# Reshaping a minibinder against CA_C2825

A phenylalanine stood out from a helix of the target, the UPF0178 protein CA_C2825 of Clostridium acetobutylicum, with acidic residues and a hydrophobic patch close by. A 69-residue minibinder covered this site, chiefly with its first two helices. All structures were computed, and whether binding rose or fell was a prediction that no experiment checked.

Target sequence: MKIYVDADACPVVSIVERVAQEMKIPVTLLCDTNHILNSTYSDIKIIGAGADAVDFALINLCHRGDVVVTQDYGVAAMALGKGAYAIHQSGKLYENDNIDRMLMERHIAKKARRASSKNHMKGPRKRTSEDDERFEAAFRRLIMRGKV

Starting binder: GFSELEKRLLEKMEEFKKEGPKMPVFVLLYFIDKHVDPTDLKKSFSPEFREYLKKNYPEAYKVLMKLIQ

Predicted complex (target, then binder):
């Protein structure tokens, strides 16, 4: 088992690294050339700035039984297609049986939102310690399931 | 010929099809989510491209036609 993180704007990198180090699981953090990451534990792969370059680099590296941490539903779908596990930074597991439907519904929602000229986006909700605890618990459960 | 979007999509569908039978569908959905204006989906994929999908990636074709409708 190896862990791959789409580290661009990922709020749970420190949690992933702490848990993975505790359990002696290798971590690779992927980011584009416009990001600077420092880690004493994880491998860092800086991917050249190209359309979708980080996303496809991550998918090319992951294999069956690996874990992918991503907020991108399309990346998660491809990871699941390769037999990897995928988890969102909220602690939600992506599931094979509904990911294509979720992507299609996402597209329909975007279409409806563009049809409305009065749709204003609110800023993202700030993460709390409860959000971090929720992710950590889900991530630990996922890793324990994959190691059995 | 095919547009730049269509060419990039086909390249990745071909590259990843060996990784699993559903991978071409997921690559299609990834490209639609990342690169296609939701109001322009019909215009983004030519009839020639759709015939190519129908012949070579029939499951991806079915998904695309569901989204266009």
């Amino acid at each position: 088992m190896k862990i791959y993180v789409d580290a661009d704007a990922c709020p749970v990198v420190s949690i992933v690294e702490r848990v993975a180090q505790e359990m002696k699981i290798p971590v690779t953090l992927l980011c584009d050339t416009n990001h600077i990451l420092n880690s004493t534990y994880s491998d860092i792969k800086i991917i050249g700035a190209g359309a979708d370059a980080v996303d496809f680099a991550l998918i090319n590296l992951c294999h069956r039984g690996d874990v992918v941490v991503t907020q991108d539903y399309g990346v998660a779908a491809m990871a699941l297609g390769k037999g990897a596990y995928a988890i969102h930074q909220s602690g939600k597991l992506y599931e094979n049986d509904n990911i294509d439907r979720m992507l299609m519904e996402r597209h329909i929602a975007k279409k409806a939102r563009r049809a409305s000229s009065k749709n204003h986006m609110k800023g993202p909700r700030k993460r709390t310690s409860e959000d971090d605890e929720r992710f950590e618990a889900a991530f630990r459960r996922l890793i324990m399931r994959g190691k059995v | 010929g095919f547009s730049e979007l269509e060419k990039r999509l086909l390249e990745k569908m071909e590259e990843f099809k060996k990784e699993g039978p559903k991978m071409p569908v997921f690559v299609l959905l990834y490209f639609i989510d990342k690169h296609v204006d939701p109001t322009d989906l019909k215009k983004s994929f030519s009839p020639e491209f759709r015939e190519y999908l129908k012949k070579n990636y029939p499951e991806a074709y079915k998904v695309l036609m569901k989204l266009i409708q």

A script made each candidate by substitution in the template, meaning the best binder so far.

## 1. Position 62

The first candidate had glutamate in place of Lys62, a helix 4 residue without lasting target contact. Predicted binding was essentially unchanged, and the starting design remained the template. The glutamate found no partner either, which probably explained why reversing the charge mattered so little.

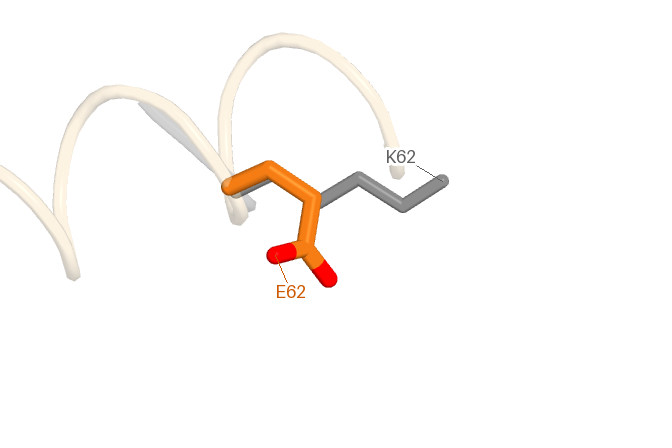
Glutamate (orange) in place of Lys62 (gray), with no target residue (blue in the close-ups) near enough to draw. Dashes in these pictures mark polar contacts in a single prediction; the text counts only contacts that most of the models share.

## 2. Positions 12 and 32

Isoleucine went in place of Lys12, which lay against target Phe56 from helix 1, and serine in place of Ile32, which met target His107 from helix 2. The pair was predicted to impair binding and was dropped. Ile12 still reached Phe56, whereas Ser32 lost His107. Either the missing charge or the missing hydrophobic contact could have been responsible.

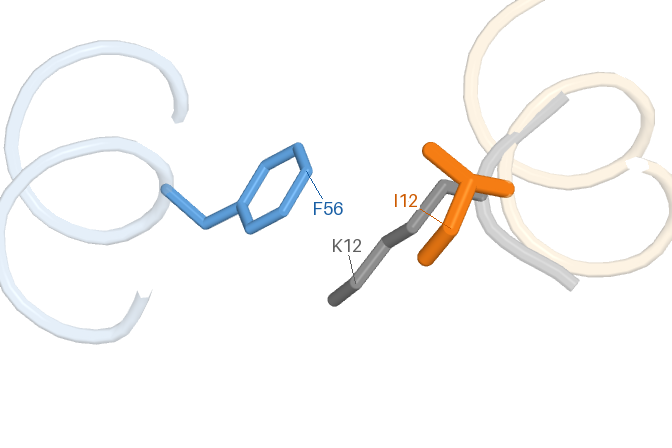
Isoleucine in place of Lys12, beside target Phe56.

## 3. Positions 30 and 35

Helix 2 received aspartate in place of Tyr30 and arginine in place of His35. The tyrosine had hydrogen-bonded to target Asp52 and Asp55 while resting against Phe56, Gly74 and Met78; the histidine had bonded to Asp52. Binding was predicted to stay level, so the template stood. Asp30 sat near the like charges of target Asp55 and Asp72, but Arg35 formed salt bridges with Asp52 and Asp55, perhaps offsetting that cost.

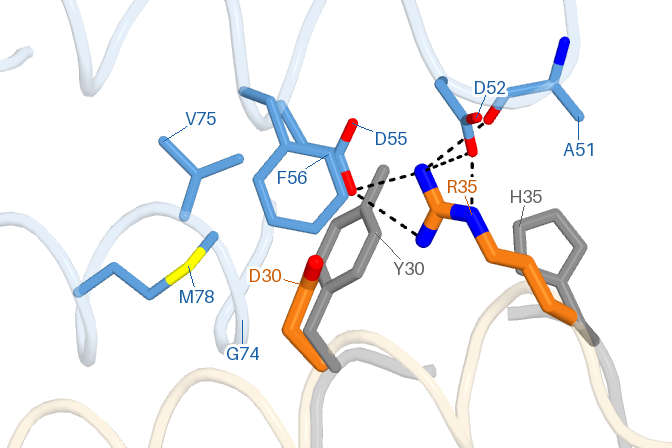
Aspartate in place of Tyr30 and arginine in place of His35, with target Asp52, Asp55, Phe56 and Met78.

## 4. Position 12

Arginine was tried in place of Lys12, against target Phe56. It made no appreciable difference to predicted binding and was not kept. Arg12 held the same contact, as suited another long, positively charged side chain.

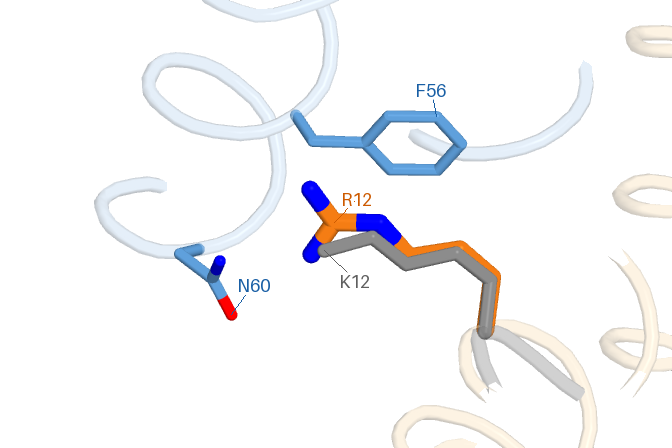
Arginine in place of Lys12, near target Phe56 and Asn60.

## 5. Positions 12, 19 and 30

This candidate combined phenylalanine in place of Lys12, glutamine in place of Glu19 and arginine in place of Tyr30. On the target, the old residues had respectively touched Phe56, paired with Lys82, and spanned Asp52, Asp55 and Met78. The set was predicted to impair binding severely and was discarded. The binder could no longer be placed reliably, leaving no contacts from which to assign blame.

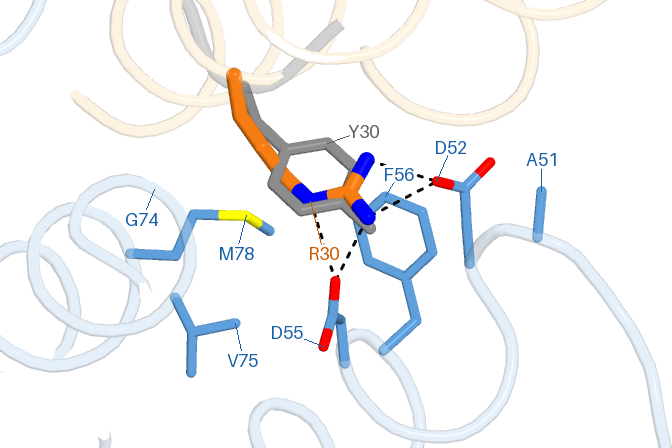
Arginine in place of Tyr30, with target Asp52, Asp55, Phe56 and Met78.

## 6. Positions 19 and 33

Tyrosine came in place of Glu19, the helix 1 partner of target Lys82, and glutamate in place of Asp33, which bridged from helix 2 to target Arg106 and Lys110 but lay near Asp72. Together they were predicted to improve binding slightly, and this became the template.

Tyr19 lay against target Ile59 and Lys82 and hydrogen-bonded to Asn60. Glu33 kept the Arg106 salt bridge, lost the one to Lys110 and cleared Asp72. Added aromatic surface or eased repulsion might have helped, but neither substitution was tested alone.

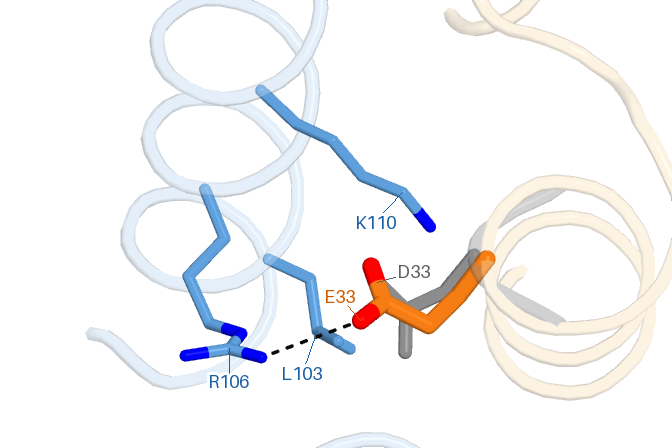
Glutamate in place of Asp33, among target Leu103, Arg106 and Lys110.

## 7. Position 12

Next came glutamine in place of Lys12, the neighbour of target Phe56. It was predicted to impair binding, and lysine stayed. Gln12 still touched the ring. Since arginine had been tolerated, while every candidate with an uncharged residue here had suffered, positive charge seemed useful, possibly through longer-range attraction to the target's aspartates.

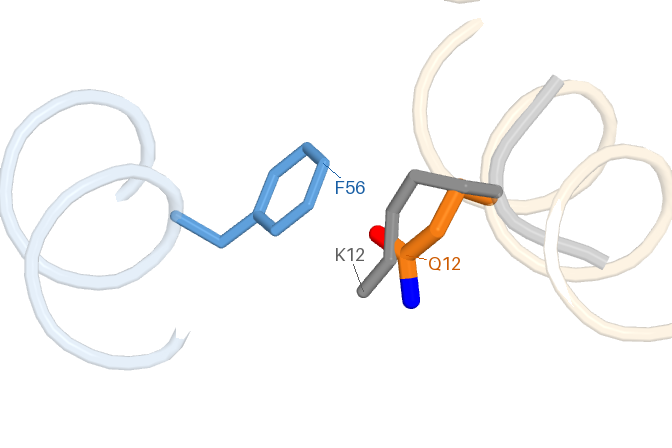
Glutamine in place of Lys12, beside target Phe56.

## 8. Position 16

Glutamine was put in place of Phe16, whose ring reached from helix 1 to target Phe56, Ile59, Asn60 and Met78. Predicted binding hardly moved, and the template was retained. Gln16 kept the Phe56 contact and hydrogen-bonded to Asn60, which may have compensated for the lost hydrophobic surface.

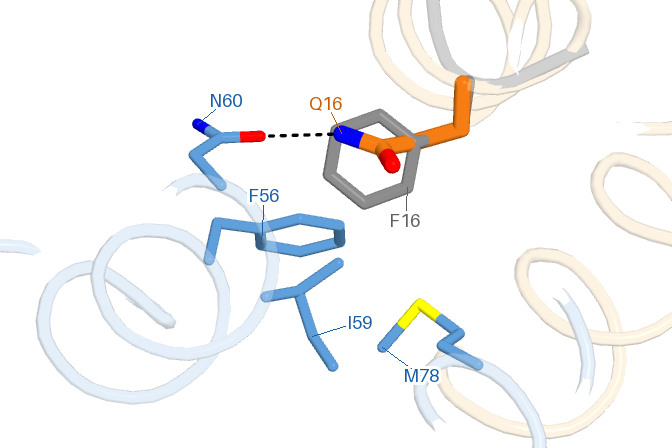
Glutamine in place of Phe16, with target Phe56, Ile59, Asn60 and Met78.

## 9. Position 39

The loop after helix 2 took leucine in place of Thr39, which had leaned on target Arg114. This single substitution was predicted to improve binding and entered the template. Leu39 touched both Arg114 and Ala115, with no contacts changing elsewhere. The larger, nonpolar side chain probably covered the arginine's aliphatic stem and the alanine's methyl group more fully.

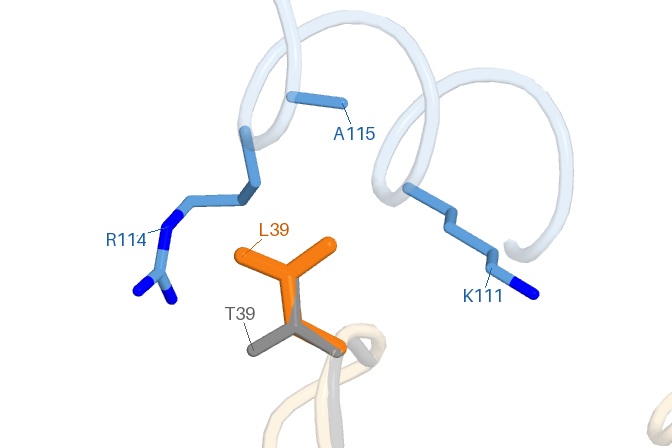
Leucine in place of Thr39, with target Lys111, Arg114 and Ala115.

## 10. Position 4

Proline appeared in place of Glu4, which had no persistent target partner. The prediction was for similar binding, and the template kept glutamate. Pro4 also stayed off the interface, and its position near the start of helix 1 likely spared it the usual cost of a helical proline.

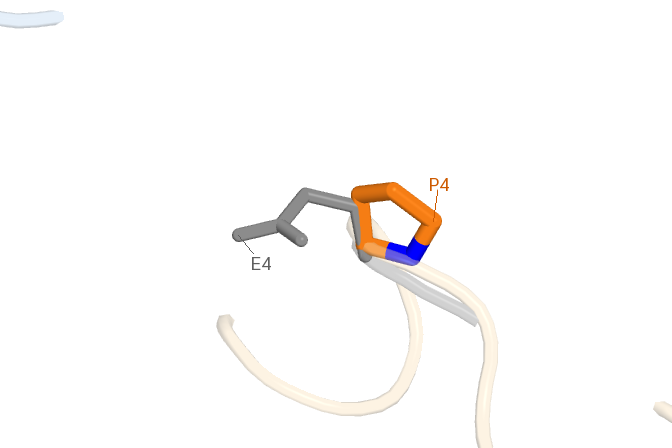
Proline in place of Glu4, with no target residue close enough to show.

## 11. Positions 16, 19 and 26

Here the binder had leucine in place of Phe16, aspartate in place of Tyr19 and alanine in place of Phe26. The first two rings had shared target Ile59 and Asn60, while Phe26, on helix 2, covered target Ala77, Met78, Gly81, Ile99 and Asp100. Predicted to impair binding, the combination was set aside. Leu16 retained only Phe56, Asp19 only Lys82, and Ala26 only Ala77 and Met78. Removing three rings together plausibly stripped away too much packing.

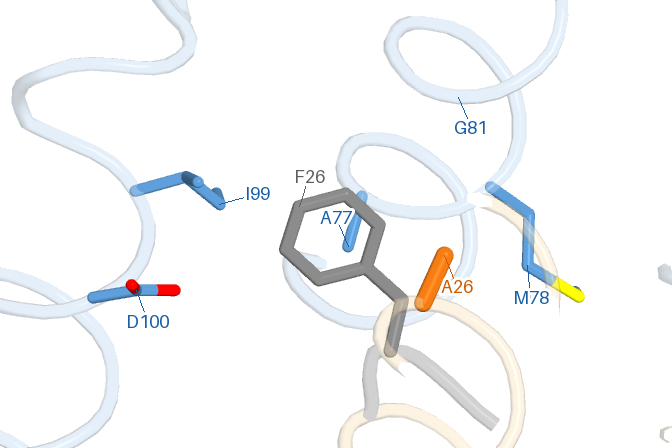
Alanine in place of Phe26, with target Ala77, Met78, Gly81 and Ile99.

## 12. Positions 27, 44 and 66

The substitutions were isoleucine in place of Val27, threonine in place of Ser44 and glutamate in place of Lys66. Val27 had just grazed target Met78 from helix 2, Ser44 had no regular partner in its loop, and Lys66 met target Met104 from helix 4. The trio was predicted to improve binding, and all were carried forward.

Ile27 settled against Met78, Thr44 stayed clear of the target, and Glu66 still touched Met104. Binder Tyr19 meanwhile let go of Ile59 and Asn60. Isoleucine's extra carbon offered the simplest explanation, although the charge reversal near a basic target helix could also have contributed.

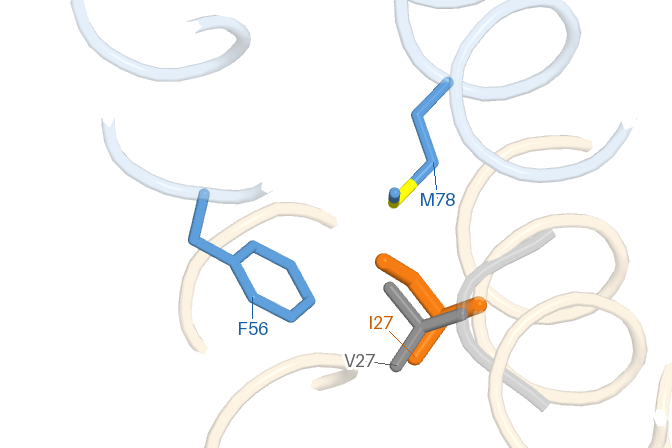
Isoleucine in place of Val27, near target Phe56 and Met78.

## 13. Positions 4, 12 and 26

Proline in place of Glu4, away from the interface, joined glutamine in place of Lys12, beside target Phe56, and alanine in place of Phe26, now over target Ala77, Gly81 and Ile99. These were predicted to impair binding, and none was adopted. Gln12 kept Phe56, while Ala26 reached only Ala77 and Met78. Glutamine had already been unfavourable alone, so the alanine need not have been the cause.

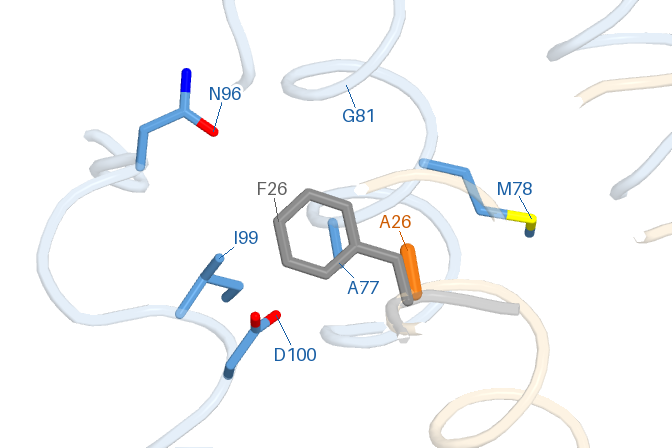
Alanine in place of Phe26, with target Ala77, Met78, Asn96 and Ile99.

## 14. Positions 8, 26 and 67

This candidate carried histidine in place of Arg8, isoleucine in place of Phe26 and tryptophan in place of Leu67. Arg8 had formed a salt bridge from helix 1 to target Asp52, Phe26 had covered the Ala77 patch, and Leu67 had met target Met104 and His107 from helix 4. The set was predicted to impair binding greatly, leaving the template as it was.

His8 only brushed Ala51 and Asp52, Ile26 touched Ala77 and Met78, and Trp67 added target Leu103. The lost salt bridge and the bulk of tryptophan were both plausible causes, though neither was isolated.

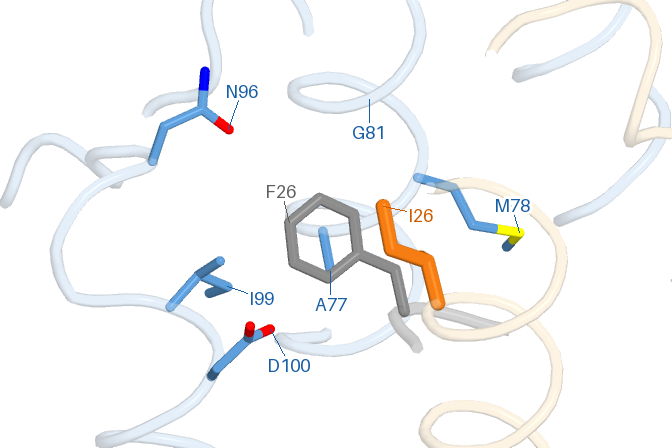
Isoleucine in place of Phe26, with target Ala77, Met78, Gly81 and Ile99.

## 15. Position 26

Serine alone went in place of Phe26, over target Ala77, Gly81 and Ile99. Binding was predicted to be about the same, and phenylalanine stayed. Ser26 touched just Ala77 and Met78, as alanine and isoleucine had. The ring therefore seemed dispensable here, suggesting that the earlier losses owed more to the accompanying substitutions or to their combination.

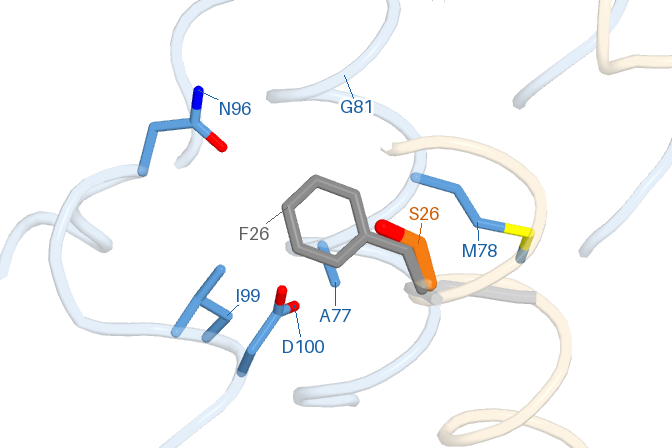
Serine in place of Phe26, with target Ala77, Met78, Gly81 and Ile99.

## The resulting design

Candidate 12 was the best overall and was predicted to bind far better than the starting design. It carried Tyr19, Ile27, Glu33, Leu39, Thr44 and Glu66.

Final binder: GFSELEKRLLEKMEEFKKYGPKMPVFILLYFIEKHVDPLDLKKTFSPEFREYLKKNYPEAYKVLMELIQ

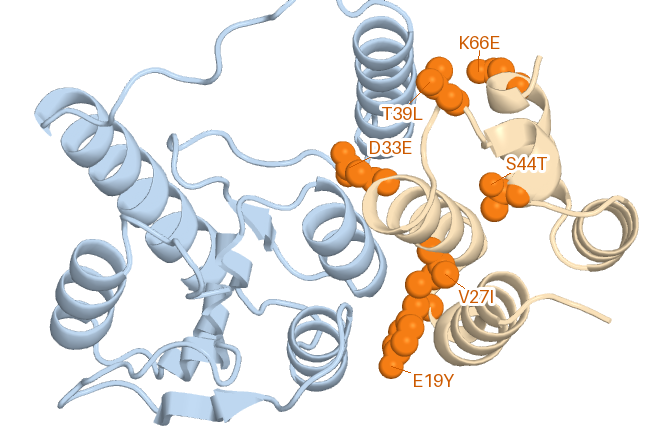
The final complex, with the target pale blue, the binder pale orange and side chains differing from the start as orange spheres.

## What the target wanted

The predictions favoured a hydrophobic centre flanked by complementary charges. Binder Phe16, Met23, Ile27, Tyr30 and Phe31 covered target Phe56 and Met78, while binder Leu29, Ile32 and Leu67 met the helix bearing target Met104 and His107. Basic Arg8 and Lys34 answered the target's aspartates, and acidic Glu33 and Asp37 paired with its Arg106 and Arg114.

The clearest preferences were for leucine over threonine at binder position 39 and a long, positive side chain at 12. Tyrosine at 19, isoleucine at 27 and glutamate at 33 and 66 were favoured only within combinations. Positions 16 and 26 each tolerated a polar residue, and substitutions off the interface at 4 and 62 gained nothing.

The predictions argued against neutralising position 12 or removing several aromatic rings at once. More tentatively, since these came only in groups, they discouraged giving up Arg8, shrinking Ile32, or placing arginine at 30 or tryptophan at 67.